# Tuning a nanobody against an acyl carrier protein

The target, an acyl carrier protein from Streptosporangiaceae: MNTAVHPKIAAILRRIGQLPESTEITPGQKLQDDLGIDSLKLIDVVVNVEEELGVVLDDEDIHGFGTVGDIDRYVAGLTGS

The starting binder, a 123-residue nanobody (VHH): QVKLEESGGGSVQAGGSLRLSCAASGHYFRYALVGWFRQVPGKEREGVARILTSNGRTWYADSVRDRFTISQDNAKNTVYLQMNSLKLEDTAIYYCTLLFVDPDSGGELATVWGQGTQVTVSS

Predicted starting complex, target first:
Amino acid sequence: MNTAVHPKIAAILRRIGQLPESTEITPGQKLQDDLGIDSLKLIDVVVNVEEELGVVLDDEDIHGFGTVGDIDRYVAGLTGS
Amino acid sequence: QVKLEESGGGSVQAGGSLRLSCAASGHYFRYALVGWFRQVPGKEREGVARILTSNGRTWYADSVRDRFTISQDNAKNTVYLQMNSLKLEDTAIYYCTLLFVDPDSGGELATVWGQGTQVTVSS
């Protein structure tokens, strides 16, 4: 079982959420309630993920992103194929 | 309510070009992630290209990089997909999407999809 978040995703979340670099990013954290990632910031997260990881995220799946783990697992599925 | 008007599809011979247009109604265009996805019947939908309308940053799937160009005209609330050097495998239904923050929903993220535009490339 892999509970670690992709380092690039964690860095993006810290940067967009304006969080200290020392902030632990874990899969169970809620994007809005725990990290302060509101809808506008989530658009920025998506853009940075697409650019840095070379993927295009499906808009219908983005709506389901409530936790860090939701993003991490979704992107892993795209890059692992 | 935000709506998308798609146009520009059709049939073309391999090596040819088409330009797709996606016009959005309303004031949400400047803070939106606009893109095209495509789907061949019986296959999973795949992303083609994206543009962030606030600053014009663009992204492309590897299969279309250097052949397709996404661009915007903010005065017309319209995004364009210029498709050059078309190949048989580009045949699909192309869907424009708009991902934006809907102020009427308390600032929730919302998506609008176009009706789909057929692109057919023949030899």
């Amino acid at each position: 079982m892999n509970t670690a978040v992709h380092p690039k995703i964690a860095a993006i979340l810290r940067r967009i959420g304006q969080l200290p670099e020392s902030t632990e990013i874990t899969p169970g954290q809620k994007l809005q309630d725990d990290l302060g990632i509101d809808s506008l910031k989530l658009i920025d997260v998506v853009v940075n993920v697409e650019e840095e990881l070379g993927v295009v995220l499906d808009d219908e799946d983005i709506h389901g992103f409530g936790t860090v783990g939701d993003i991490d697992r979704y992107v892993a599925g795209l890059t692992g194929s | 309510q935000v709506k998308l008007e798609e146009s520009g599809g059709g049939s073309v011979q391999a090596g040819g070009s088409l330009r797709l247009s996606c016009a959005a109604s309303g004031h949400y265009f400047r803070y939106a992630l606009v893109g095209w996805f495509r789907q061949v019947p019986g296959k999973e939908r795949e992303g083609v290209a994206r543009i962030l309308t606030s600053n014009g940053r663009t992204w492309y799937a590897d299969s279309v990089r250097d052949r397709f160009t996404i661009s915007q005209d903010n005065a017309k609330n319209t995004v364009y997909l210029q498709m050059n050097s078309l190949k048989l495998e580009d045949t699909a239904i192309y869907y424009c999407t708009l991902l934006f923050v809907d102020p009427d929903s308390g600032g929730e993220l919302a998506t609008v999809w176009g009706q789909g535009t057929q692109v057919t490339v023949s030899s």

The site is mostly helical. On the target, nonpolar L40, I43, V46, V47 and I62 lie among acidic D44, E50, E51, D59 and E60, with a loop from G54 to D58. The nanobody meets it with all three CDR loops and part of its framework. Numbering is sequential along each chain, not by an antibody scheme.

All structures and outcomes here are computed predictions, untested by experiment. Each variant is built on the working design, the best so far, and compared with it.

## 1. V101P + L109V

In the binder's CDR3, V101 rests against target S39 and L40. L109 touches target S39, L42 and I43, and its backbone hydrogen-bonds to H63.

Following these mutations, the binder is predicted to bind far less tightly. The model cannot place it reliably. Proline may distort the loop, or valine may fall short of the helix.

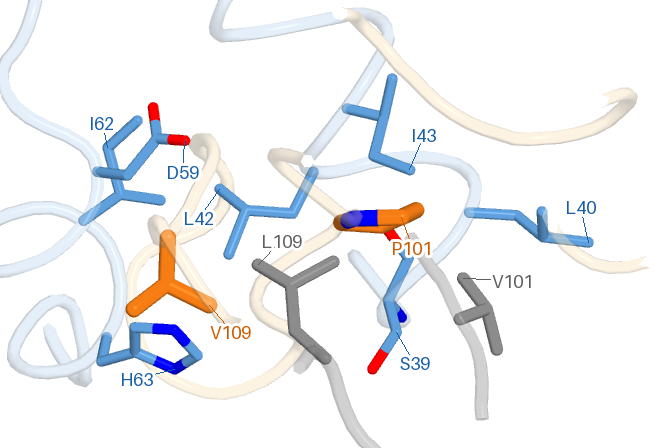
V101P + L109V laid onto the earlier pose near target S39, L40 and I43, with old side chains gray, new ones orange and target residues blue. Dashes in these pictures mark polar contacts in a single prediction; a bond that most other predictions lack is treated as absent in the text.

## 2. Y31K + P103E

The binder's Y31, in CDR1, only grazes target I43, and P103 in CDR3 has no lasting contact.

This variant's predicted affinity increases, and it becomes the working design. Neither new residue holds the target, though binder F37 now touches target D59 and binder W59 hydrogen-bonds to target E50. Lysine may suit the acidic surface, but the contacts do not clearly explain the gain.

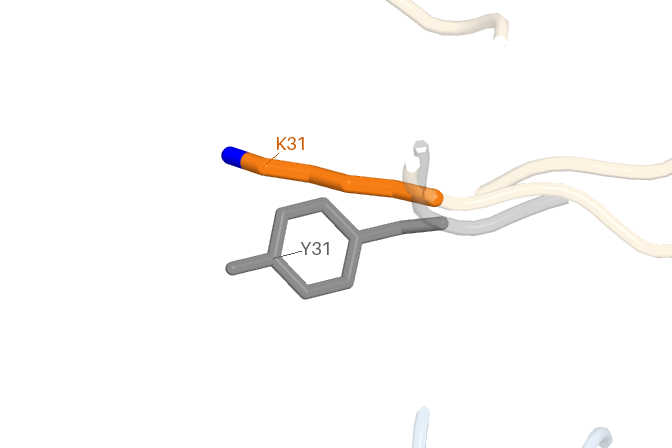
Y31K, with no target residue close enough to draw.

## 3. G107L + L109H

The backbone of binder G107 hydrogen-bonds to target S39, while binder L109 lies against S39, I43 and H63.

Carrying both mutations, the binder is expected to bind much worse. No credible complex emerges. The loop may need glycine's flexibility, or polar histidine may be a poor neighbor for target I43.

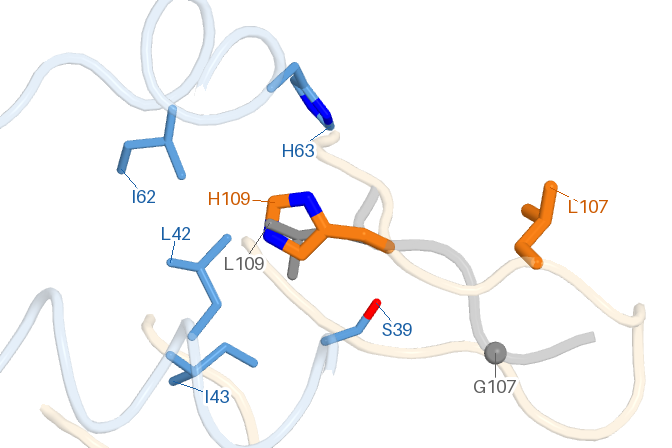
G107L + L109H near target S39, I43 and H63.

## 4. A32N + W59P

Binder A32 makes no consistent contact. Binder W59, in CDR2, leans on target V47 and E50 and hydrogen-bonds to the latter.

Following this pair, the binder is predicted to bind far more tightly, and both mutations are kept. Binder N32 stays off the target, while P59 sits against target E50 and E51. Binder K31 now lies along target L40 and I43 and forms a salt bridge with D44. Either a reshaped CDR1 or the smaller residue at 59 could let the nanobody seat differently.

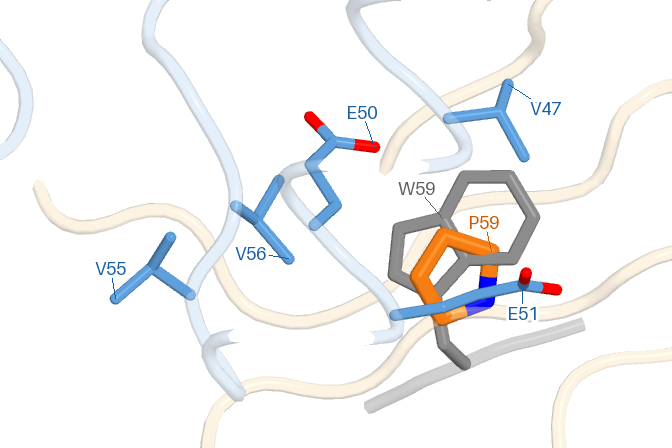
W59P beside target V47, E50 and E51.

## 5. P59W + F100R

Binder P59 touches target E50 and E51, and F100 in CDR3 just brushes target I43.

The variant's computed affinity drops sharply. Its position on the target becomes uncertain. The loss fits a preference for proline at 59, but replacing an aromatic ring with a charge at 100 could also unsettle CDR3.

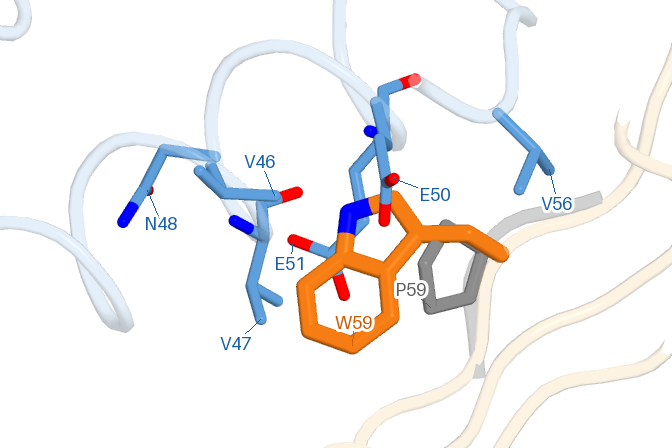
P59W laid onto the earlier pose, near target V47, E50 and E51.

## 6. L98V + F100P

Both binder residues are marginal contacts, L98 with target D59 and F100 with target I43.

Carrying these mutations, the binder is modelled to bind far worse. Neither replacement engages the target, and binder K31 loses its hold on target L40, I43 and D44. The original residues may support the loops that do make contact.

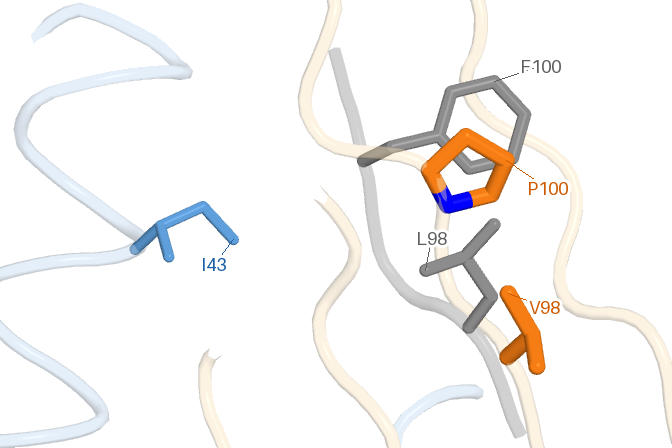
L98V + F100P near target I43.

## 7. K31E + R50Q

Binder K31 touches target L40 and I43 and pairs with D44. Binder R50, in CDR2, forms salt bridges with target E50 and D59 and hydrogen-bonds to the L57 backbone.

Following these mutations, the binder is expected to bind less tightly. Binder E31 keeps only target L40, while Q50 touches target V56 and hydrogen-bonds to D59. The salt bridges from both positions are gone, and losing positive charge against an acidic surface is the likely cost.

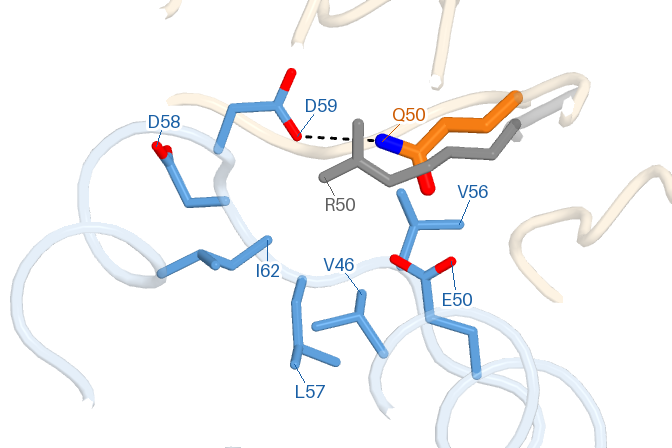
R50Q among target E50, V56, L57 and D59.

## 8. V101G + T111L

Binder V101 covers target S39 and L40. T111, also in CDR3, hydrogen-bonds to target D59 and H63.

Predicted affinity falls steeply. Binder G101 merely skims the helix, and L111 touches target D59 and E60 without the hydrogen bonds. Both changes plausibly hurt, as one strips away nonpolar contact and the other puts a greasy side chain among acids.

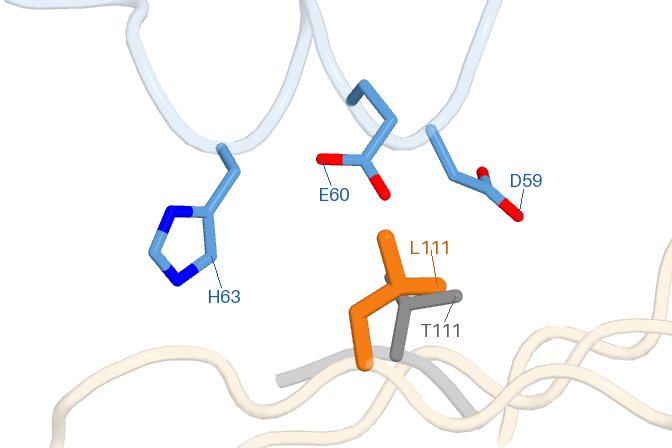
T111L beside target D59, E60 and H63.

## 9. L33Y + L98P

Binder L33, in CDR1, nestles against target I43, V46 and V47. Binder L98 only grazes target D59.

Carrying this pair, the binder is predicted to bind much worse. The model finds no dependable arrangement. Tyrosine may be too large for the nonpolar patch, or proline may disrupt the strand leading into CDR3.

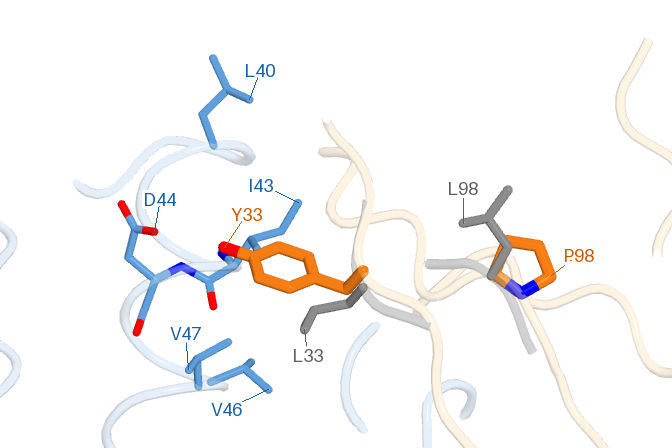
L33Y + L98P laid onto the earlier pose, near target I43, V46 and V47.

## 10. N55D + V101L

Binder N55, in CDR2, has no persistent contact, and V101 meets target S39 and L40.

Following these mutations, the binder is predicted to bind more tightly, and this becomes the working design. Binder D55 stays off the target, while L101 keeps valine's partners. Nearby contacts shift, with target V47 now meeting binder P59 instead of L33. Leucine may fit against target L40 better, though its effect cannot be separated from N55D.

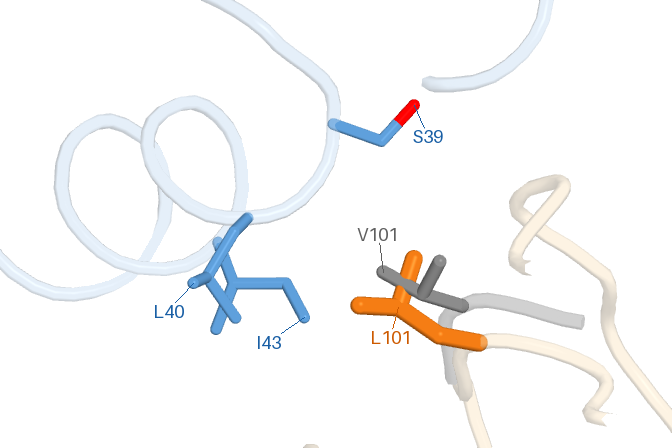
V101L beside target S39, L40 and I43.

## 11. K31H + A110S

Binder K31 lies along target L40 and I43 with its salt bridge to D44. Binder A110 lightly touches target H63.

Computed affinity is about the same, so the working design stays. Binder H31 keeps the nonpolar contacts and hydrogen-bonds to target D44, while S110 remains peripheral. A salt bridge at 31 therefore seems dispensable, at least in this pairing.

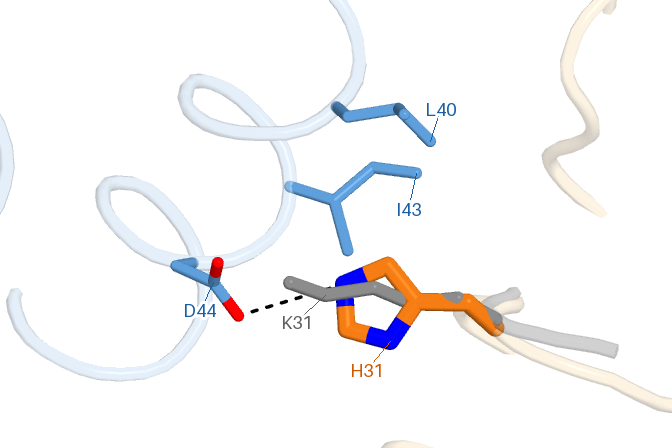
K31H beside target L40, I43 and D44.

## 12. R50N + L101F

Binder R50 links target E50 and D59 and also contacts V56 and the L57 backbone. Binder L101 rests on target S39 and L40.

Carrying both mutations, the binder is expected to bind far worse. No trustworthy complex is found. Short, neutral asparagine probably cannot link the acids, and phenylalanine may crowd the helix.

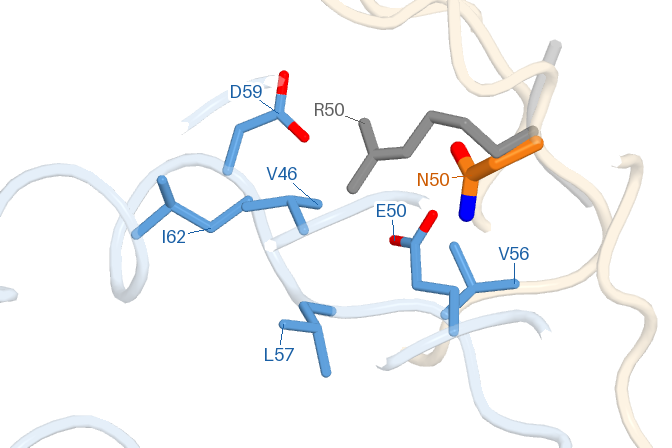
R50N laid onto the earlier pose, near target E50, L57 and D59.

## 13. L33F + R57L

Binder L33 touches target I43 and V46. Binder R57, in CDR2, lies over target V47, hydrogen-bonds to N48 and forms a salt bridge with E51.

Following this pair, the binder is modelled to bind much less tightly. Its placement is again unresolved. Leucine cannot make arginine's polar bonds, and an aromatic ring at 33 may be too bulky, as suspected with tyrosine.

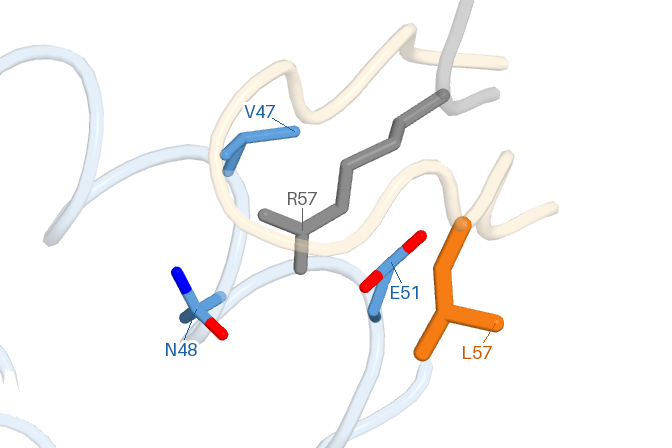
R57L laid onto the earlier pose, near target V47, N48 and E51.

## 14. K31Q + L99Y

Binder K31 engages target L40, I43 and D44, and L99 in CDR3 sits against target I62.

The variant's predicted affinity decreases. Binder Q31 keeps target L40 and I43 but loses D44. Binder Y99 spreads across target I43, D59, I62 and H63, while binder T97 loses its close fit with target D59 and T111 its hydrogen bond there. Tyrosine may gain contact by displacing its neighbors, though K31Q could contribute to the loss.

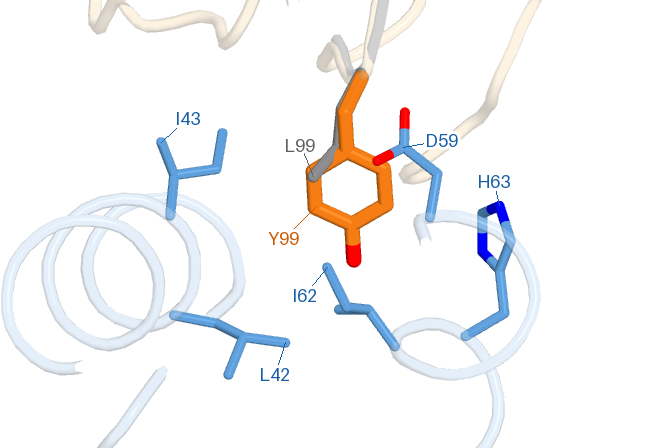
L99Y among target I43, D59, I62 and H63.

## 15. L109P + A110D

Binder L109 lies against target I43 and H63, and A110 just reaches H63.

Carrying these mutations, the binder is predicted to bind worse. Binder P109 makes a backbone hydrogen bond to target H63 but gives up leucine's packing, and D110 hardly engages. The lost nonpolar contact may be responsible, or the added negative charge near an acidic target.

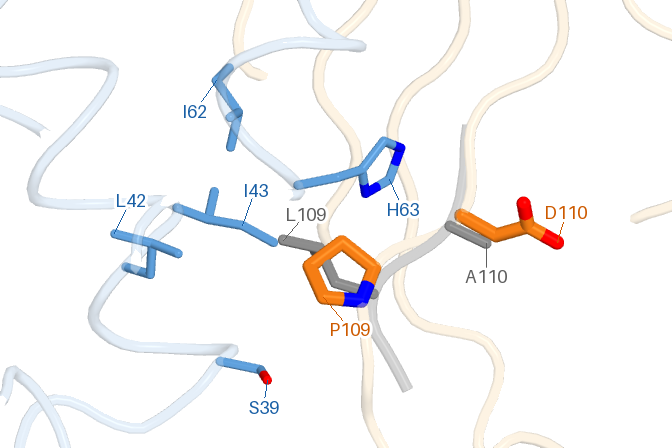
L109P + A110D near target I43 and H63.

## 16. P59W + T111S

Binder P59 touches target V47, E50 and E51, and binder T111 hydrogen-bonds to target D59 and H63.

Following these mutations, the binder is expected to bind far less tightly. Binder W59 keeps proline's partners and adds a hydrogen bond to target E50, while S111 bonds to target E60 and H63 but no longer D59. Binder R50 loses its packing with target E50, and binder R57 lets go of V47 and N48. Tryptophan may jostle these arginines, although T111S could share the blame.

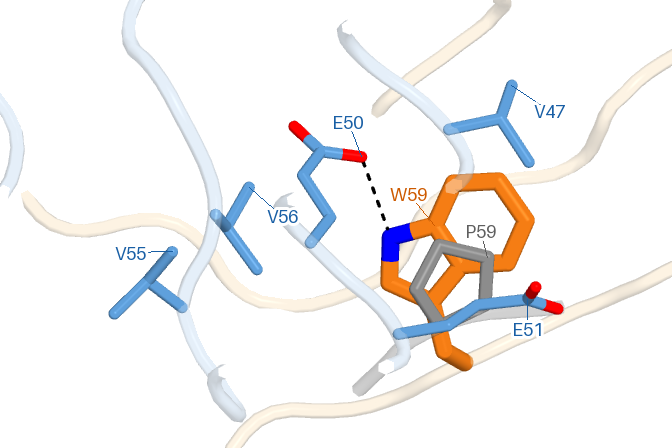
P59W beside target V47, E50 and E51.

## The final design and what the target wants

The best design overall is variant 10, carrying Y31K + A32N + N55D + W59P + V101L + P103E. It is predicted to bind far better than the start, with a confidently modelled interface.

Its sequence: QVKLEESGGGSVQAGGSLRLSCAASGHYFRKNLVGWFRQVPGKEREGVARILTSDGRTPYADSVRDRFTISQDNAKNTVYLQMNSLKLEDTAIYYCTLLFLDEDSGGELATVWGQGTQVTVSS

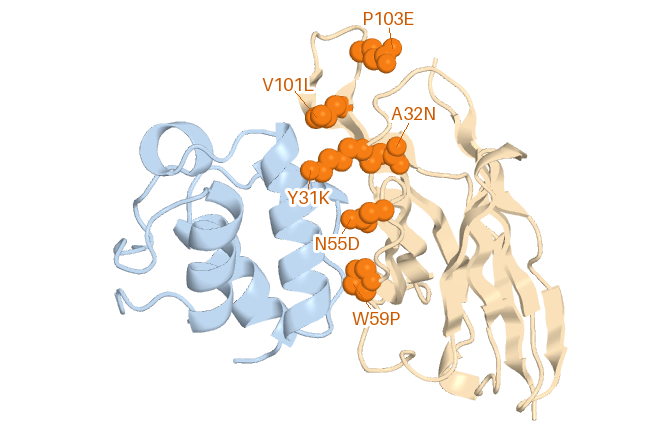
The final complex, with the target pale blue, the binder pale orange and side chains that differ from the start as orange spheres.

The predictions favor medium-sized aliphatic side chains on the target's nonpolar surface. Binder leucines do this job: 33 on target I43 and V46, 52 on V47, 99 on I62, 101 on S39 and L40, and 109 on I43 and H63.

Around them, the predictions favor partners for the target's acids. Binder R50 pairs with target E50 and D59, and binder R57 with E51. Lysine or histidine at binder 31 reaches target D44, and threonine at 111 bonds to target D59 and H63. Compact proline is favored over tryptophan at binder 59. Binder F37, R45, D62, T97 and W113 also contact target residues between G54 and E60, but are never varied.

The changes to avoid are aromatic rings at binder 33, 99 or 101, glycine or proline at 101, loss of R50 or R57, and disturbance of CDR3 at 98, 100, 107, 109 or 111. Every variant pairs mutations, so these preferences are inferences from combinations, and a partner mutation may account for any one of them.